# An antibody Fv against a Bacteriovoracaceae CoA-binding protein

The target is a CoA-binding protein from Bacteriovoracaceae.

Target sequence: MKVVVFGYSENPERYSNMAANLLHDYKHEVVTINPRQEEELKKINTTFHTLTLYVNPQISDKYQDLLLSSKPKRVIFNPGTENPALEKKFEAQGAEVVIGCTLVMLRTQQFD

Starting Fv, numbered sequentially along each chain: VH: EVQLQQSGPELVQPGASVKISCKTSGYSILSFFMHWVKQSHGKSLEWIGGIYASFDLLSYKQSFKDKATLTVDKSSSTAYMELNSLTSEDSAVYYCATDEHGYWGQGTLVTVSA VL: DILLTQSPAILSVSPGERVSFSCRASQSVEKFLHWFQQRINGSPRLLIEYVKYRASGIPSRFSGSGSGTDFTLTINSVESEDIADYYCQQILGYTATFGSGTKLEIK

The predicted pose of the binder on its target:
């Protein structure tokens, strides 16, 4: 499926980098967005299935309108990204909200 | 930062049961595939089982399927392991640990006295 | 069940020496292998995730390599604080397994 990794880092020791690589290894189409690079935000203007968040709540609040307008079918809140208000807003749109770790979901066959 | 805080040491009689708690703070327990590990004195680490509460996924090492019961209370962000029918062979330190990120509890000493 | 065999059981080295720890799996675990350090009276401490990625706060003298069934943890220059037991762990799928451990001693 097509997956947006929001909060991507080029540093291979970061979990968002590992997640993007494992998603690719499992044959998903991956769109990576580093929100510190404003020009990358335009990448979210695509049809995709899953949004996986690797940003803290301060950053997800800052971009909440962008994230909500992207209309994902599923949103994954990875460890440290929990944002109850935003979780409820995604649920109100009809998205599946998951509190979990994308790497573990892939390894345990819980991602598909 | 994430902490896994385990309940205190237990001194119990043979045949009894014990329930060890592991409270997650910092992050949600739902984020983790939580594992339980046994370490007898002077011995290596032995995996008991794990629970991934977000997906109702429960897995046990075969030798522990009738010994251990793993549960999670999502509202208190606390994982539990119950050990039944205790014998002296169950005397050990028991750890909770996350699959990812490598967070470990401080350990819970269980001593089964004759 | 996947068996992890660590060898040797005891490594005895001098400070500043390079040391390598071996972990062999009975079947492929792909790259789903972690390394842990356990000092006396301590909880295990994550050193390396997914074969080669150092955990936060781990000194650069620690490195990992391998794939499939054969894995190596290396300390490039042993320090006295590295006296500990070292375990590999596989995390493929729904189960986990630990190796038997290797004790590091200083001569």
């Amino acid at each position: 499926m097509k997956v947006v990794v929001f909060g991507y880092s080029e540093n291979p020791e970061r979990y968002s980098n590992m997640a993007a690589n494992l998603l690719h290894d499992y044959k998903h189409e991956v769109v990576t967005i580093n929100p510190r690079q404003e020009e990358e935000l335009k990448k979210i203007n695509t049809t995709f299935h899953t949004l996986t968040l690797y940003v803290n709540p301060q950053i997800s609040d800052k971009y909440q309108d962008l994230l909500l307008s992207s209309k994902p079918k599923r949103v994954i809140f990875n460890p440290g990204t929990e944002n109850p208000a935003l979780e409820k807003k995604f649920e109100a749109q009809g998205a599946e909200v998951v509190i979990g770790c994308t790497l573990v979901m892939l390894r345990t066959q819980q991602f598909d | 930062e994430v902490q896994l805080q385990q309940s205190g040491p237990e001194l119990v009689q043979p045949g009894a049961s014990v329930k060890i708690s592991c409270k997650t703070s910092g992050y949600s327990i739902l984020s983790f595939f939580m594992h339980w590990v046994k370490q007898s004195h002077g011995k290596s680490l032995e995996w008991i089982g794990g629970i991934y509460a977000s997906f109702d996924l429960l897995s046990y090492k075969q030798s522990f399927k009738d010994k251990a019961t793993l549960t999670v209370d999502k509202s208190s962000s606390t994982a539990y392991m119950e050990l039944n029918s205790l014998t002296s062979e169950d005397s050990a330190v028991y750890y909770c640990a996350t699959d990812e990120h490598g967070y470990w509890g401080q350990g819970t000493l269980v001593t089964v006295s004759a | 069940d996947i068996l992890l065999t660590q060898s040797p059981a005891i490594l005895s080295v001098s400070p500043g020496e390079r040391v390598s720890f071996s972990c062999r799996a009975s079947q492929s675990v792909e790259k789903f292998l972690h390394w842990f350090q356990q000092r006396i009276n301590g909880s295990p401490r994550l050193l390396i995730e997914y074969v080669k990625y150092r955990a936060s706060g781990i000194p650069s003298r620690f490195s990992g390599s391998g794939s499939g069934t054969d894995f190596t943890l290396t300390i490039n220059s042993v320090e006295s604080e590295d006296i500990a037991d070292y375990y590999c762990q596989q995390i493929l799928g729904y189960t986990a397994t630990f190796g038997s451990g290797t004790k590091l001693e200083i001569k």

All structures and changes in binding described here are predictions, not measurements.

## 1. VH D56G

VH D56, in CDR-H2, has no lasting contact with the target. Predicted affinity is essentially unchanged, and the starting Fv remains the working design. Glycine makes no contact either, so the acidic side chain seems dispensable.

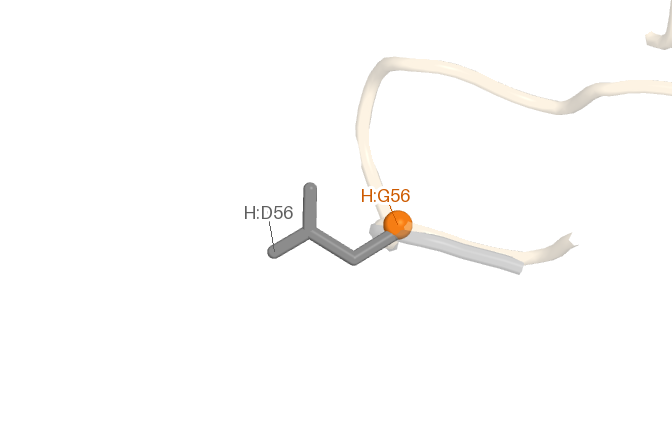
VH D56G has no target residue near enough to draw; close-ups show old side chains in gray, new ones in orange and target residues in blue. The close-ups each come from a single predicted structure, whose polar contacts are dashed; only those that persist from model to model count as bonds in the text.

## 2. VL I91L

VL I91, in CDR-L3, lies against target R107 and hydrogen-bonds to it through the backbone. Predicted affinity rises, and this becomes the working design. Leucine keeps both interactions, while VH F55 gains target V98 and VH D99 gains target V104. Moving the side-chain branch may let the Fv settle more closely.

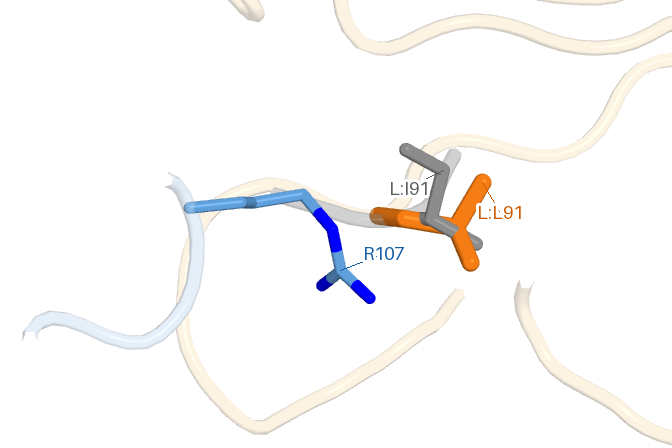
VL I91L beside target R107.

## 3. VH S31F, S54A, F55L and VL Y94S

VH S31 touches target P79 and hydrogen-bonds to target E82, while VH S54 bonds to the backbone of target I99. VH F55 covers target V98, M105 and Q110, and VL Y94 rests on target T108.

The variant is a poorer predicted binder and is set aside. VH F31 spreads over more surface, but both serine hydrogen bonds disappear, VH L55 misses target V98, and VL S94 only grazes target T108. Contacts gained here and elsewhere apparently cannot offset these losses.

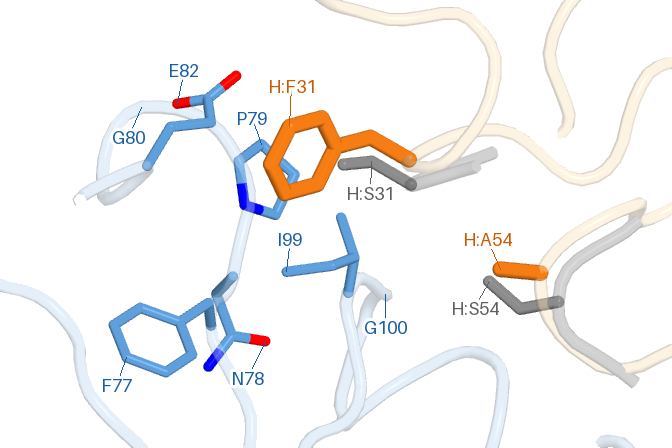
VH S31F and S54A near target P79, E82 and I99.

## 4. VH L57I and D99E

VH L57 contacts target T108, and VH D99, in CDR-H3, touches target V104 and forms a salt bridge with target R107. Predicted affinity falls, so neither substitution is kept. Glutamate preserves the aspartate's interactions, and isoleucine shifts to target Q110. Leaving target T108 may cost something, but the contacts offer no clear explanation.

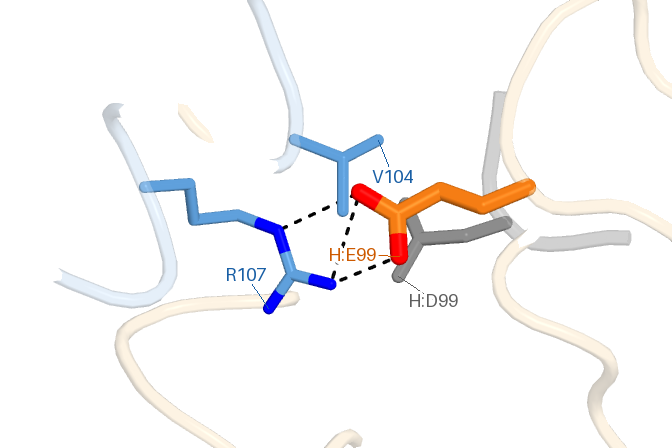
VH D99E with target V104 and R107.

## 5. VH L30S, Y52F, S54A and VL R54K

VH L30 touches target I99. VH Y52 lies against target V104, and it and VH S54 hydrogen-bond to the target backbone at C101 and I99, respectively. VL R54 pairs with target E13.

Predicted affinity falls sharply, and the working design stands. No reliable complex emerges. Removing the hydroxyls that grip the target backbone is a plausible cause, although no substitution is isolated.

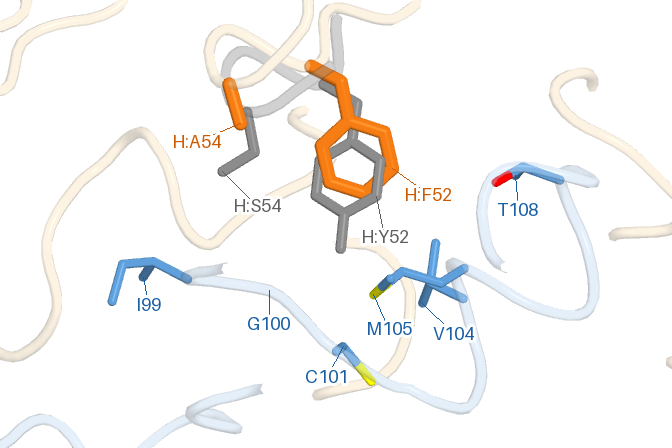
VH Y52F and S54A, overlaid on the earlier pose, near target I99, C101 and V104.

## 6. VH S31Y and H101F

VH S31 hydrogen-bonds to target E82, and VH H101 contacts target Y15 and P79, with a backbone hydrogen bond to the former. This is a much poorer predicted binder and is discarded. Its placement is uncertain; either larger ring could crowd the area around target P79.

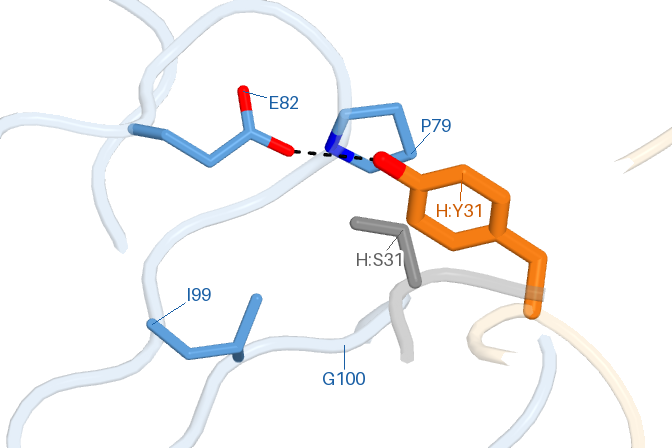
VH S31Y near target P79, E82 and I99.

## 7. VH Y52G

VH Y52 offers its ring to target V104 and a hydrogen bond to the backbone of target C101. Predicted affinity drops steeply, and tyrosine stays. No dependable pose is found. This lone substitution suggests that the side chain is an anchor, though glycine may also loosen CDR-H2.

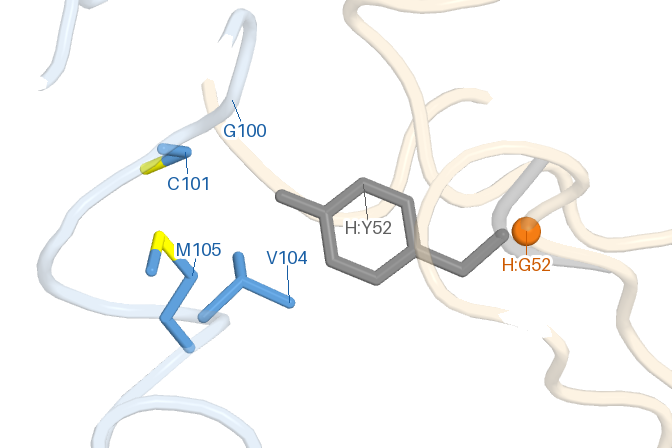
VH Y52G, overlaid on the earlier pose, near target C101 and V104.

## 8. VH Y27L and VL F32L

VH Y27 lies over the target loop at P79 and G80, while VL F32 meets target L22 and R107. The result is a far poorer predicted binder, and neither leucine is retained. With no trustworthy pose, the cause is unclear, but leucine may cover either surface less well than a flat ring.

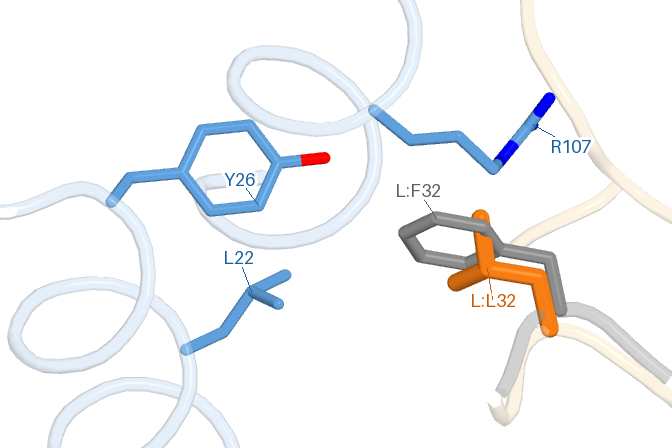
VL F32L, overlaid on the earlier pose, near target L22, Y26 and R107.

## 9. VH D99N

VH D99 touches target V104 and balances the charge of target R107. Predicted affinity falls, and the substitution is rejected. The Fv docks differently, with asparagine merely brushing target D65 and S69. Because the amide is close to aspartate in size, the negative charge probably helps hold the original orientation.

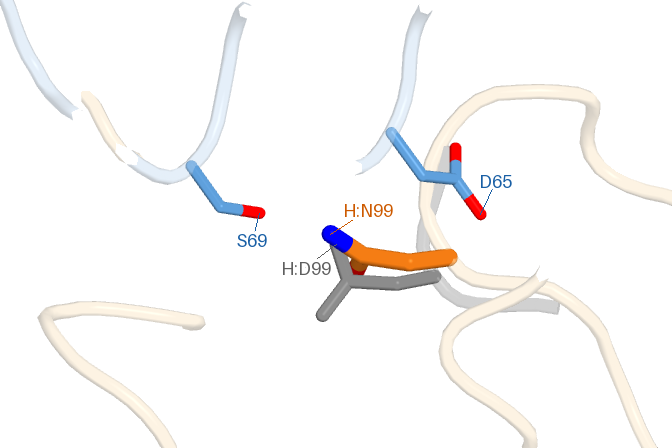
VH D99N near target D65 and S69, with the old binder overlaid on the new pose.

## 10. VH S31I and VL Y50G

VH S31 sits by target P79 and E82, and VL Y50, in CDR-L2, contacts target M18 and L103. Predicted affinity falls a long way, leaving the working design in place. The complex cannot be modelled convincingly. Either losing the serine's hydrogen bond or uncovering the hydrophobic target pair could be responsible.

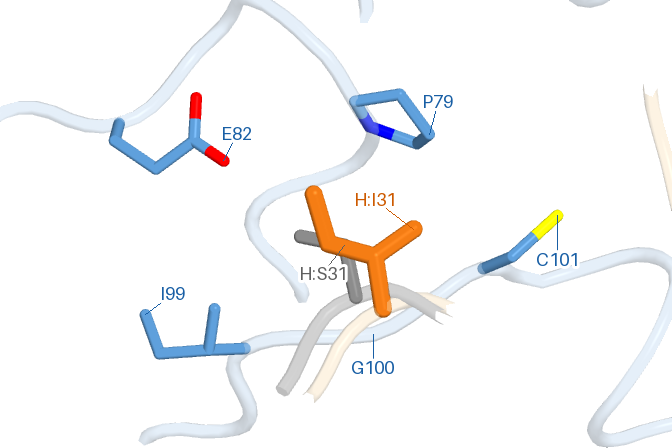
VH S31I near target P79, E82 and I99.

## 11. VL F32I and Y53L

VL F32 meets target L22 and R107, while VL Y53 spans target P12, E13 and M18. Predicted affinity holds about level, and the pair is not adopted. Isoleucine keeps the phenylalanine's partners, leucine settles against target E13 and Y15, and nearby hydrogen bonds rearrange. Neither ring appears essential, which hints that design 8 suffered from VH Y27L or from leucine's particular shape at VL 32.

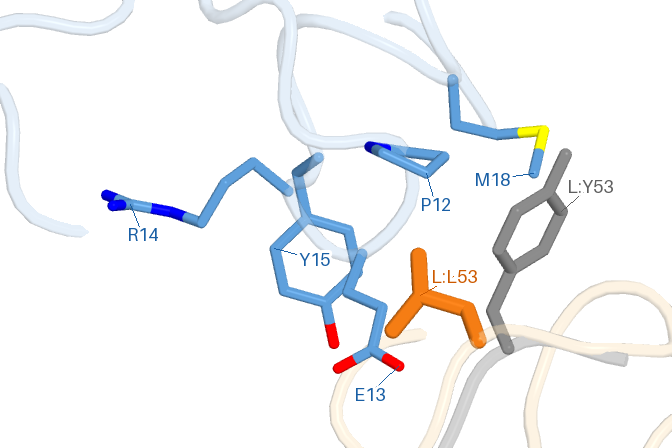
VL Y53L near target P12, E13, Y15 and M18.

## 12. VH L57I, D99E and VL L92V, Y94T

The VH substitutions of design 4 return, at residues touching target T108, V104 and R107. In CDR-L3, VL L92 has no persistent partner and VL Y94 rests on target T108.

The combination is a better predicted binder and becomes the working design. VH E99 keeps the salt bridge, VH I57 moves to target Q110, VL V92 skims target R107, and VL T94 has no stable contact. Since the VH pair alone lowers predicted affinity, the VL pair makes the difference in this setting. Smaller side chains may ease the fit of CDR-L3, but the contacts do not reveal how.

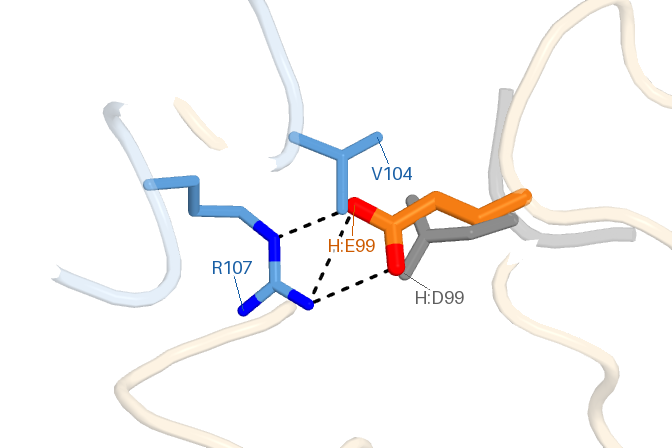
VH D99E beside target V104 and R107.

## 13. VH F33G

VH F33, in CDR-H1, lies on target helix residues V104 and T108. Predicted affinity falls markedly, so phenylalanine is retained. Glycine reaches neither, and VH Y52 loses its hydrogen bond to target C101. The ring probably both covers the helix and braces that tyrosine.

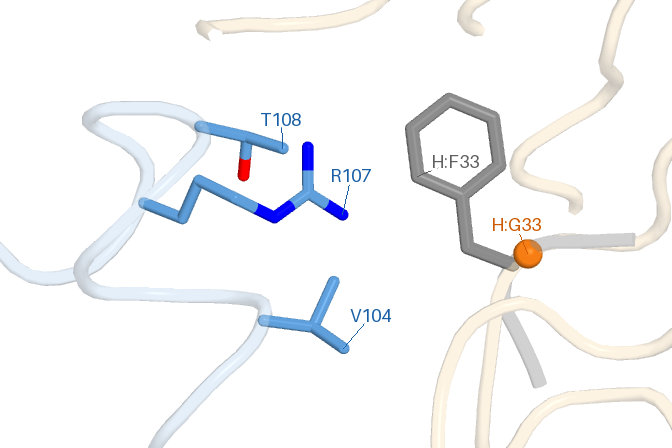
VH F33G near target V104, R107 and T108.

## 14. VH Y52S, H101L and VL E49I, R54H

VH Y52 engages target C101 and V104, and VH H101 touches target Y15 and P79. Framework residue VL E49 hydrogen-bonds to target Y15, while VL R54 forms a salt bridge with target E13.

This makes a poorer predicted binder, which is not pursued. VH S52 loses contact and VH L101 keeps only target Y15. VL I49 touches target Y15 and M18 without the hydrogen bond, and VL H54 touches target E13 without the salt bridge. Extra packing by VH F55 and I57 may cushion these losses, explaining why a pose survives without the tyrosine.

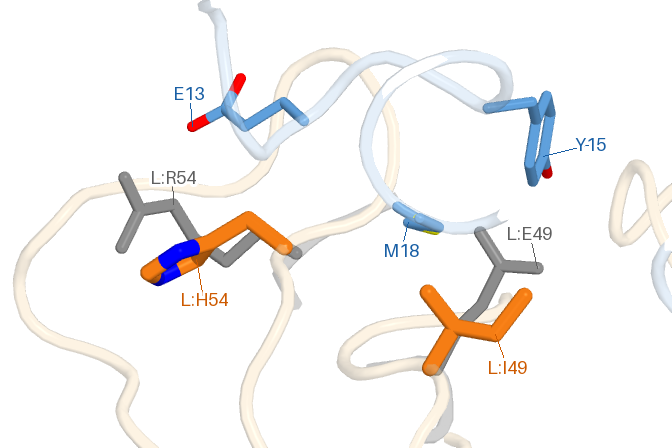
VL E49I and R54H with target E13, Y15 and M18.

## 15. VH L58I and VL G93R

VH L58 makes no regular target contact, and VL G93 hydrogen-bonds to target R107 through its backbone. Predicted affinity rises, and both substitutions enter the working design. Arginine keeps that bond and reaches target Q109, lying against it and hydrogen-bonding to it, while VL Y53 regains target E13. VH I58 still has no partner, so the long polar arginine is the likelier contributor, though it is not tested alone.

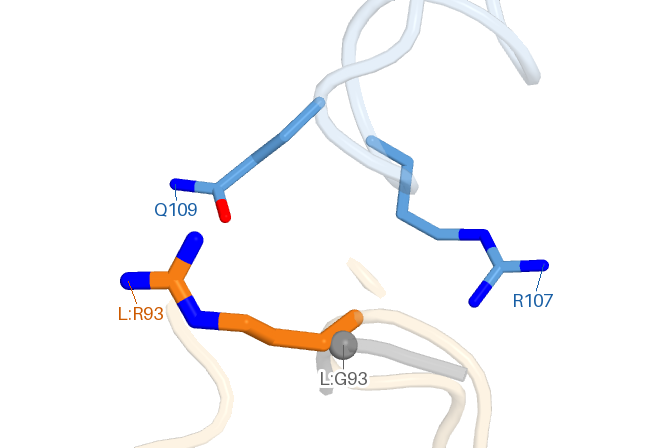
VL G93R with target R107 and Q109.

## 16. VL Y50F

VL Y50 rests against target M18 and L103. Predicted affinity hardly moves, and the working design keeps tyrosine. Phenylalanine contacts the same residues, suggesting that the hydroxyl adds little on this nonpolar patch.

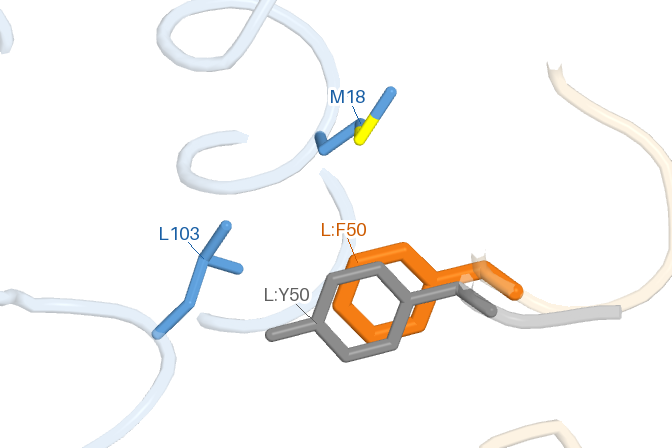
VL Y50F against target M18 and L103.

## What the target asks of a binder

Design 15 is the best overall, carrying VH L57I, L58I and D99E with VL I91L, L92V, G93R and Y94T. It is a far better predicted binder than the starting Fv, although its modelled interface is only moderately certain.

Final sequences: VH: EVQLQQSGPELVQPGASVKISCKTSGYSILSFFMHWVKQSHGKSLEWIGGIYASFDIISYKQSFKDKATLTVDKSSSTAYMELNSLTSEDSAVYYCATEEHGYWGQGTLVTVSA VL: DILLTQSPAILSVSPGERVSFSCRASQSVEKFLHWFQQRINGSPRLLIEYVKYRASGIPSRFSGSGSGTDFTLTINSVESEDIADYYCQQLVRTTATFGSGTKLEIK

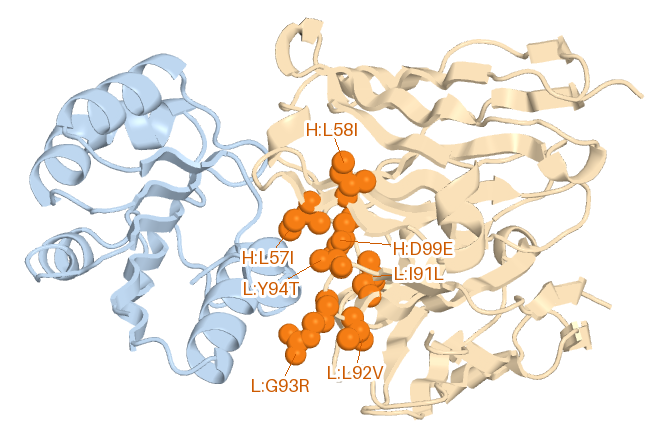
The final complex, with the target in pale blue, the binder in pale orange and side chains that differ from the start as orange spheres.

The predictions favor aromatic cover for the target helix around V104: phenylalanine at VH 33, and tyrosine at VH 52, which also bonds to the backbone of target C101. Target R107 calls for an acid at VH 99, with aspartate or glutamate supplying the salt bridge. Beside it, the favored CDR-L3 has leucine at VL 91 and, on evidence from combined substitutions, compact residues at VL 92 and 94 and arginine at VL 93 reaching target Q109.

Less directly, the predictions support keeping serines at VH 31 and 54, tyrosine at VH 27, histidine at VH 101, and VL E49 and R54 as polar partners for target Y15 and E13. Either tyrosine or phenylalanine suits VL 50, and VL 32 and 53 can accept suitable aliphatic residues.

The changes to avoid are stripping the rings from VH 33 or 52, neutralizing VH 99 and, more tentatively, adding bulk at VH 31 or trading hydrogen bonds and salt bridges for nonpolar contact.